# Mutations in a minibinder against glutathione-dependent peroxiredoxin

The binder covers a surface of glutathione-dependent peroxiredoxin made mostly of loops, together with the start of a helix. This surface mixes nonpolar side chains, accessible backbone groups and a few charges.

Target sequence: MTIAKGDSLPSTTFTKMTQNGPEPVGSDEYFAGRTVAIFSVPGAFTPTCSAKHLPGFVEKADALKAKGVDEIACTAVNDVFVMGAWGKSAGADDKVTMLADGNGDFAKAVGLTMDGSKFGLGTRGQRFSMIVKDGVVAELNVEEPGDYKVSSADHMLGQL

Starting minibinder, 88 residues: SRAAYERMAARARSPDEKALLEQFTAFFDPDDMFRDYLEARRRTGGRITLEEFFAEQMRGFALTRRPYEVLLRLIRAEFAEQRRELRQ

Predicted starting complex, target first:
Amino acid sequence: MTIAKGDSLPSTTFTKMTQNGPEPVGSDEYFAGRTVAIFSVPGAFTPTCSAKHLPGFVEKADALKAKGVDEIACTAVNDVFVMGAWGKSAGADDKVTMLADGNGDFAKAVGLTMDGSKFGLGTRGQRFSMIVKDGVVAELNVEEPGDYKVSSADHMLGQL
Amino acid sequence: SRAAYERMAARARSPDEKALLEQFTAFFDPDDMFRDYLEARRRTGGRITLEEFFAEQMRGFALTRRPYEVLLRLIRAEFAEQRRELRQ
Repeated sequence: MTIAKGDSLPSTTFTKMTQNGPEPVGSDEYFAGRTVAIFSVPGAFTPTCSAKHLPGFVEKADALKAKGVDEIACTAVNDVFVMGAWGKSAGADDKVTMLADGNGDFAKAVGLTMDGSKFGLGTRGQRFSMIVKDGVVAELNVEEPGDYKVSSADHMLGQL
Repeated sequence: SRAAYERMAARARSPDEKALLEQFTAFFDPDDMFRDYLEARRRTGGRITLEEFFAEQMRGFALTRRPYEVLLRLIRAEFAEQRRELRQ
């Protein structure tokens, strides 16, 4: 079942890279009491994700926070080591929290997976963004096939 | 872009080919790829073929022969269309 505007986020555990190595991040705690802009990409270091999606949120991070976003997070079905390295290479350090969904538990729980098996990438998350307020989906922007439009930081700014 | 995807999807011959296209466009924007192809053509003085360019773009992915050939067919037709649009 695909998550919808007005739904509570499922309870899952992400992993985040820290100076002390990988640490778990429970979704209930991460989203509690906050307005979070979270976006999902099919994979770290892949073309559109690296050229457009993550850089766009890094670039617009201050504008999003000025409109009431407390935290900006990127998630992908990649392990924490890949997510940490990708965030560093993109200059995301203090702008975008890189949340590894390494087993795809979040993507599956929100019902927004895609099949990357023909490319040797397995099951991945779809491209989407959400505004989440205190764990409840306030906006959900899922891309149609072949698009990079509604899930962008620019689109999200128009929703705030 | 949406227009490029829709043209390519209209040339898909089966639901399986359309599903493959959906996976492809999750990672590659056909408009960006066309722009990169034109750049590669300029840089090489026209020496690089579309087939060579596409093989370079797909290097490192685990595509088997049939999915590769389907995508190459769809990309060839789409790039021909975008090239015609540039002439107008």

All structures and binding outcomes described here come from computation, and none has been measured.

The site on the target has three parts: the stretch from Pro42 to Lys52, the segment from Met114 to Leu121 with nearby Arg127, and the loop from Glu144 to Asp147. Each candidate mutates the binder and is compared with the best design so far, from which it is made.

## F27L

F27L is predicted to stabilize the complex and is kept. Binder Phe27, in helix 2, lies against target Pro42, Thr46, Met114 and Leu121. Leucine keeps Thr46 and Leu121, trades the others for Phe119 and adds a backbone hydrogen bond with target Thr48. The smaller side chain may let the helix seat better, outweighing a lost salt bridge between binder Arg2 and target Asp147.

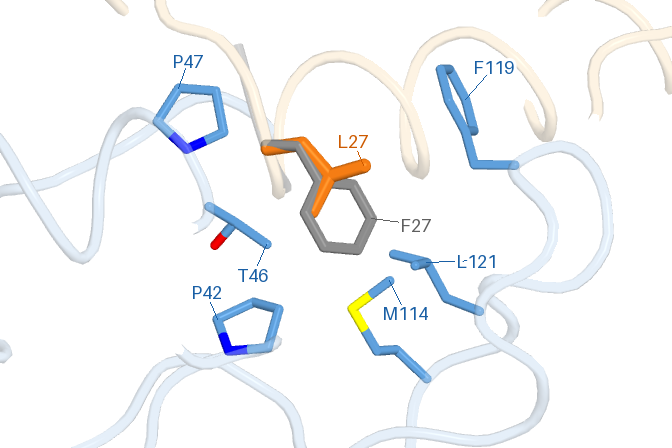
F27L, with the old side chain gray, the new one orange and target residues including Thr46, Phe119 and Leu121 blue. Dashes in these pictures mark polar contacts in a single prediction; the text follows the consensus of the predictions, so the two can differ.

## F61V and L63I

This candidate, F61V with L63I, is inferior by the score and is set aside. Both loop positions still touch target Phe119, but binder Ala62, between them, loses its backbone hydrogen bond to that residue. Two beta-branched side chains may distort the loop.

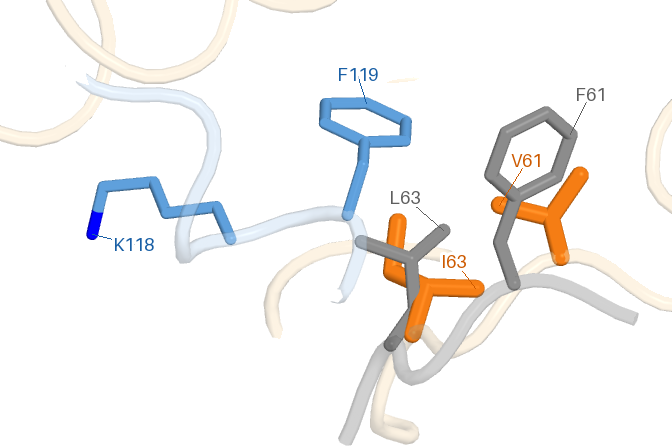
F61V and L63I beside target Lys118 and Phe119.

## L27M and F28V

L27M with F28V leaves predicted binding about the same, so neither is adopted. Met27 keeps target Thr48, Phe119 and Leu121 but not Thr46, and Val28 still meets target Pro47. Binder Gln23 loses some contacts. Both mutated positions seem to tolerate other nonpolar residues.

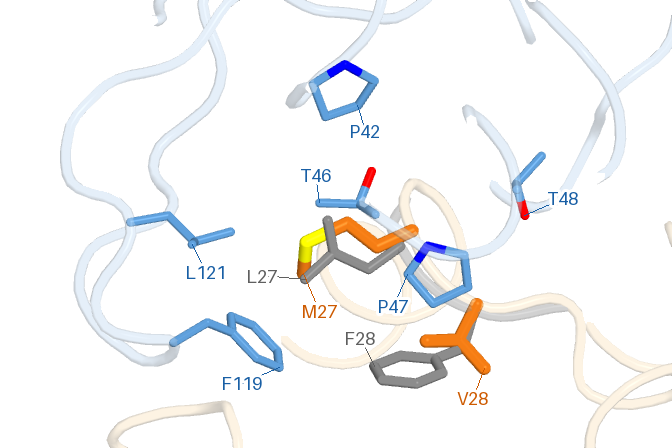
L27M and F28V near target Pro47, Thr48, Phe119 and Leu121.

## A12V and T25V

The predicted effect of A12V with T25V is positive, and both carry forward. Loop position 12 makes no lasting target contact in either form. In helix 2, Thr25 touches target Gly146, while Val25 also reaches Pro145. A methyl in place of a hydroxyl plausibly suits the proline ring, though neither mutation is tested alone.

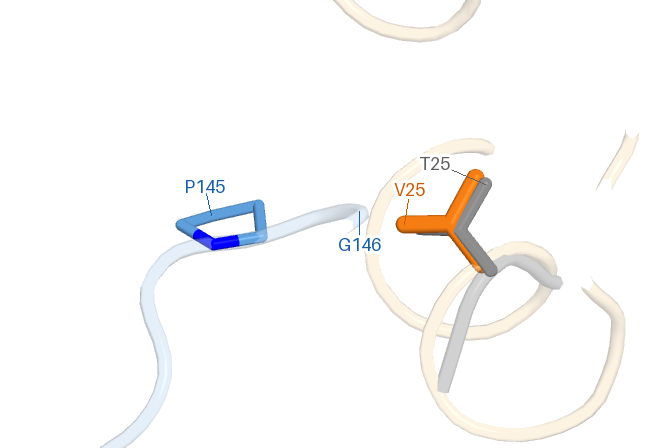
T25V beside target Pro145 and Gly146.

## R2Q and F28Q

With R2Q and F28Q, the candidate is expected to be a weaker binder and is dropped. In helix 1, Arg2 hydrogen-bonds to the backbone of target Pro145, whereas Gln2 bonds through its own backbone to Asp147. Gln28 only grazes target Pro47 and Thr48, where Phe28 rested on the proline. Either the lost hydrogen bond or the lost nonpolar cover could be responsible.

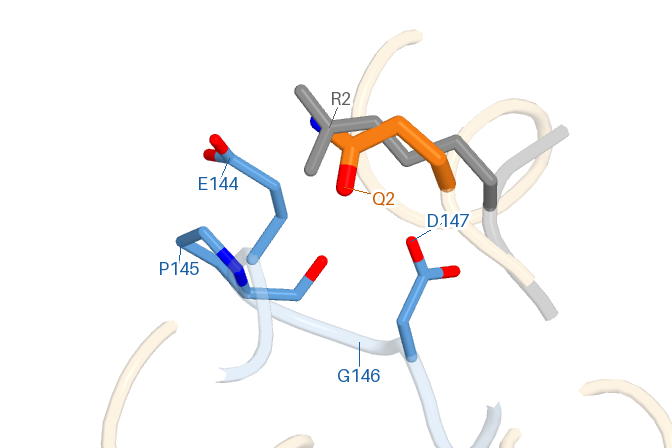
R2Q at the target loop from Glu144 to Asp147.

## F61Y

F61Y is about level by the score and is not taken up here. Either ring lies against target Phe119, so the hydroxyl appears to add little. A new salt bridge from binder Arg2 to target Glu144 brings no evident benefit.

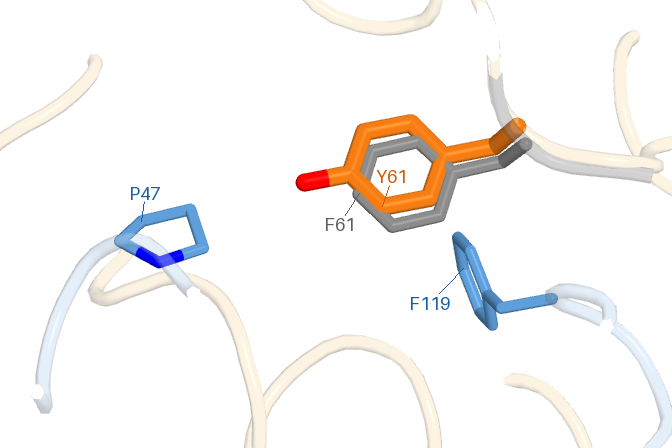
F61Y with target Pro47 and Phe119.

## Y5L and F61M

Y5L with F61M is predicted to destabilize the complex greatly and is rejected. Tyr5 in helix 1 spans target Pro145 and Gly146, but Leu5 reaches only the glycine, and binder Ser1 and Arg2 lose contacts with the same loop. Met61 still touches target Phe119. This suggests a loosened helix 1, although losing the ring at position 61 may also matter.

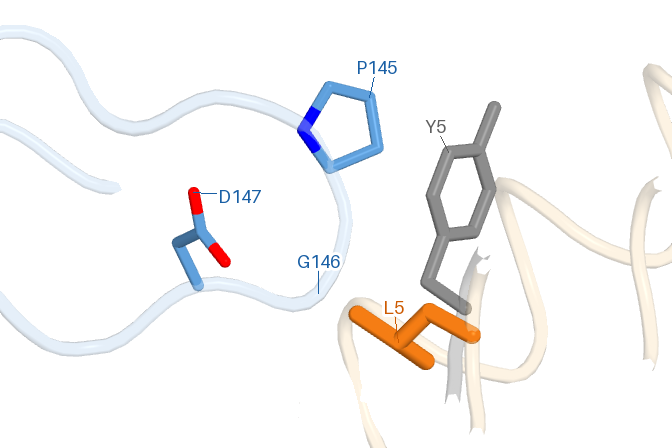
Y5L beside target Pro145, Gly146 and Asp147.

## F24Y and L63M

F24Y with L63M has a negative predicted effect, and the best design so far stands. Position 24 in helix 2 and loop position 63 touch target Phe119 both before and after, so the contacts do not explain the decline.

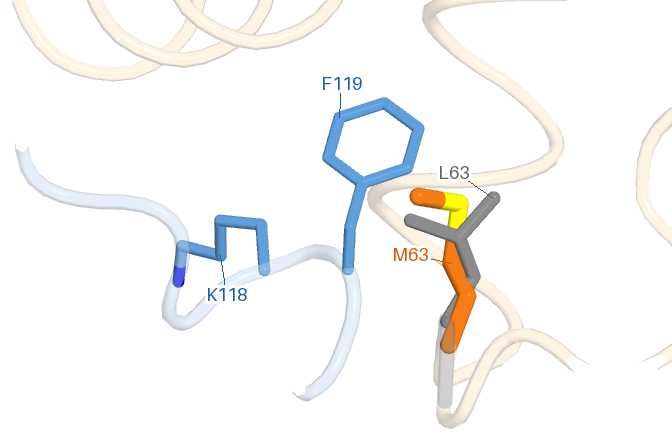
L63M near target Lys118 and Phe119.

## A19S and F54H

The candidate carrying A19S and F54H is superior by the score and becomes the best design so far. Ala19 in helix 2 has no lasting target contact, while Ser19 brushes target Asp115 and Lys118. Nearby, binder Asp16 gains a salt bridge to Lys118. A small polar residue may suit this charged edge, but position 54 in helix 4, off the interface in both forms, could contribute indirectly.

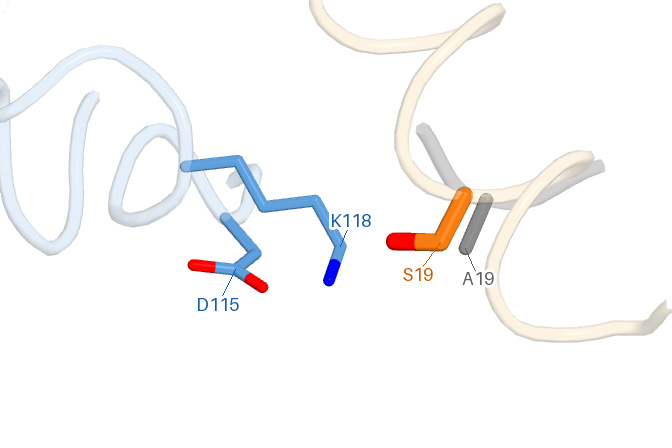
A19S beside target Asp115 and Lys118.

## Y5H and Q23D

Y5H and Q23D are expected to give a much weaker binder and are discarded. Gln23 in helix 2 hydrogen-bonds to the backbone of target Asp115, Ser117 and Lys118. Aspartate is shorter and has no amide to donate such bonds. It forms a salt bridge with Lys118 instead, while binder Asp16 loses its own. His5 hydrogen-bonds to target Pro145 but leaves Gly146. The lost glutamine network is a likely cause, though it is not isolated.

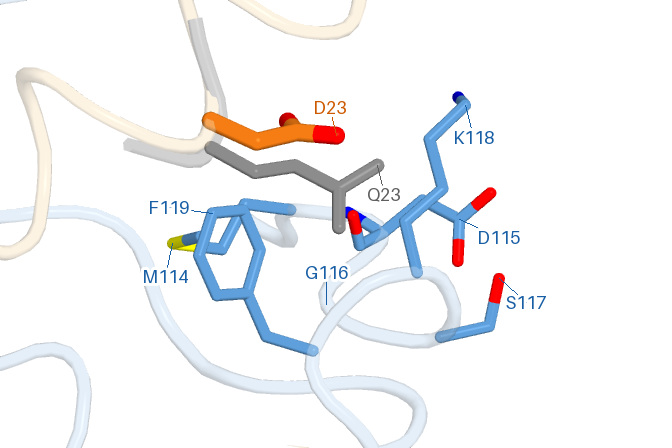
Q23D against the target segment from Met114 to Phe119.

## L20E and L63K

For L20E with L63K, the predicted effect is strongly negative, and both leucines stay. Glu20 in helix 2 still lies against target Lys118 but gains no salt bridge. Lys63 gives up leucine's contact with target Phe119. Charged groups probably fit poorly around this aromatic ring.

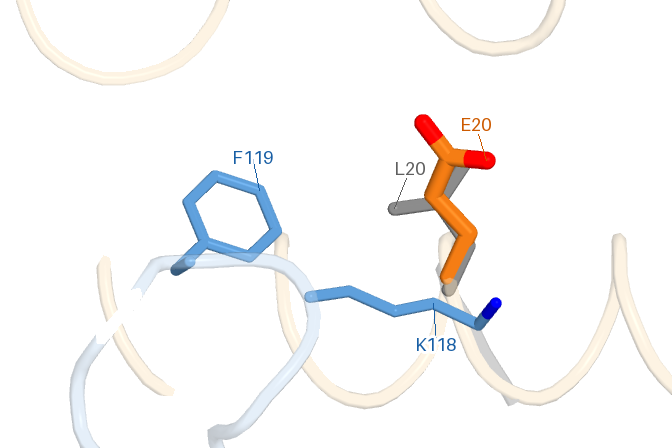
L20E beside target Lys118 and Phe119.

## L27K and F61V

L27K with F61V is far inferior by the score and goes no further. The binder cannot be placed reliably on the target, so its new contacts are unknown. Putting a charge where Leu27 meets target Phe119 and Leu121 is plausibly costly, and Val61 may add to the penalty.

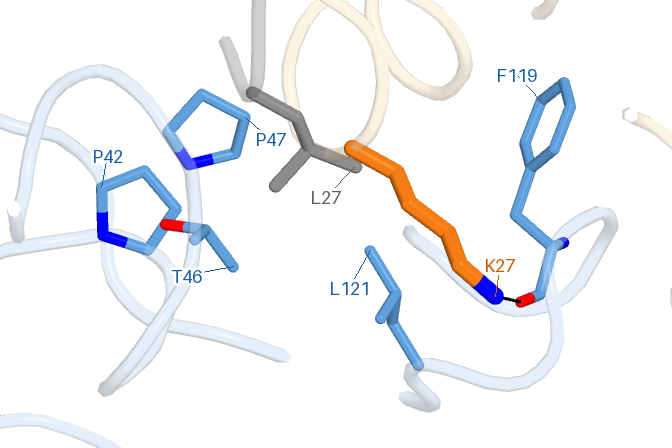
L27K with target Thr46, Phe119 and Leu121.

## F61Y with Ser19 and His54 present

F61Y, now tried on the updated design, makes no appreciable difference to predicted binding, and Phe61 stays. Tyr61 keeps target Phe119 and adds a backbone hydrogen bond with Gly120, which shows that an extra contact need not improve a design.

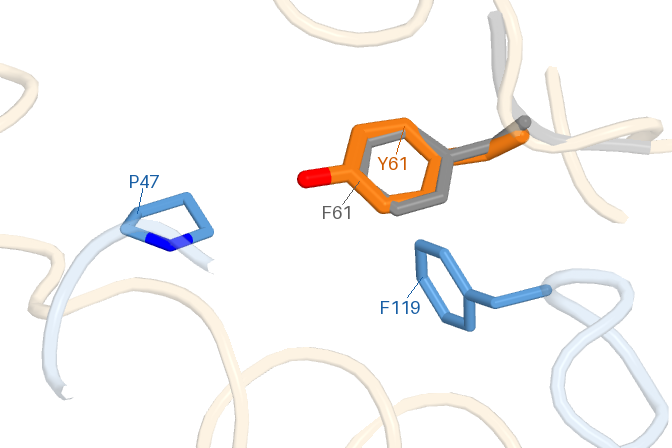
F61Y near target Pro47 and Phe119.

## A26G and L63I

Together, A26G and L63I are predicted to destabilize the complex and are not kept. Gly26 in helix 2 retains the backbone hydrogen bond to target Arg127 but lacks the methyl that touched Met114. Ile63 still meets target Phe119. Glycine may cost both packing and helix stability, though L63I also appears in an earlier inferior pair.

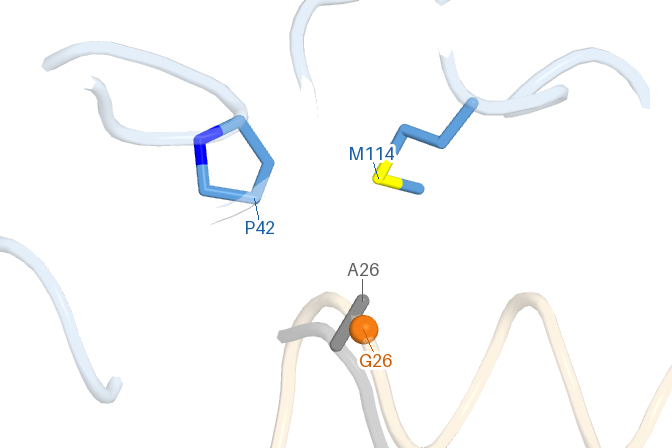
A26G beside target Pro42 and Met114.

## S19E and Q82L

A weaker binder is expected from S19E with Q82L, so the pair is left behind. Glu19 still skims target Lys118 but no longer Asp115, perhaps because the two acids repel. Position 82 in helix 5 has no persistent target contact with either side chain.

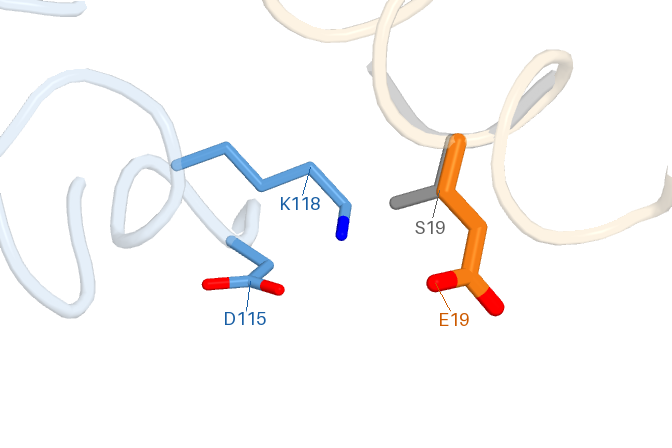
S19E near target Asp115 and Lys118.

## F61Y and P67N

F61Y with P67N has a positive predicted effect, and both are kept. Tyr61 preserves the contact with target Phe119. Asn67 in helix 5 lightly touches target Lys118, where proline had no regular contact. Since F61Y alone is neutral on this same design, P67N appears to make the difference, alone or with the tyrosine. The contacts offer little explanation: binder Leu20 gains Phe119, but it does so in inferior candidates too.

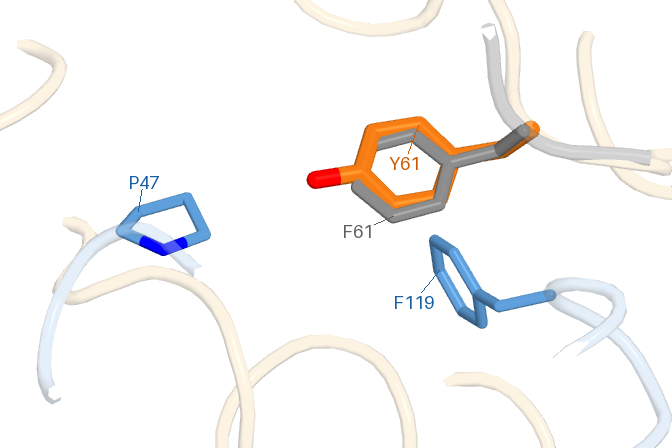
F61Y alongside target Pro47 and Phe119.

## The design with A12V, A19S, T25V, F27L, F54H, F61Y and P67N

This combination is the best overall. It is expected to be a far stronger binder than the starting design, and its interface is predicted with confidence.

Final sequence: SRAAYERMAARVRSPDEKSLLEQFVALFDPDDMFRDYLEARRRTGGRITLEEFHAEQMRGYALTRRNYEVLLRLIRAEFAEQRRELRQ

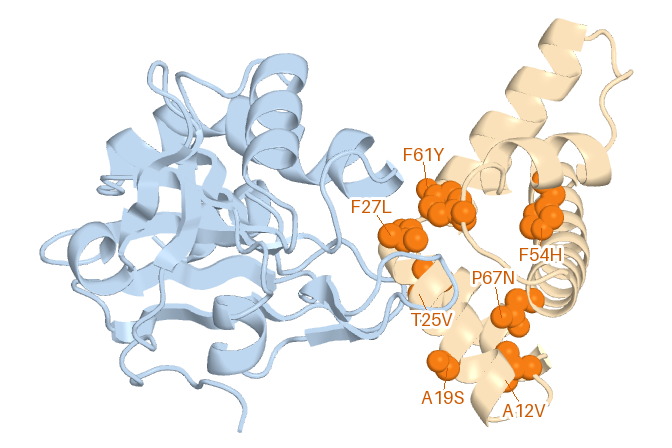
The whole final complex, with the target pale blue, the binder pale orange and side chains that differ from the start as orange spheres.

The predictions favor a nonpolar enclosure around target Phe119, built from binder Leu20, Phe24, Leu27, Leu63, Leu71 and either phenylalanine or tyrosine at 61. Leucine is preferred to phenylalanine at 27, and every candidate that replaces Leu63 fares worse, though always with a second mutation. Beside this cluster, binder Gln23 supplies a neutral amide for the target backbone, and Ala26 a methyl for target Met114.

Toward the edges, the favored design covers target Pro47 with Phe28 and holds target Pro145 and its neighbors with Arg2, Tyr5 and Val25. Binder Asp16 pairs with target Lys118, and Asp29 and Asp32 with target Lys52, although these aspartates are never varied.

Judging from paired mutations, the predictions argue against charges at binder positions 20, 27 and 63, acids at 19 and 23, glycine at 26, a polar residue at 28, and replacing Arg2 or Tyr5.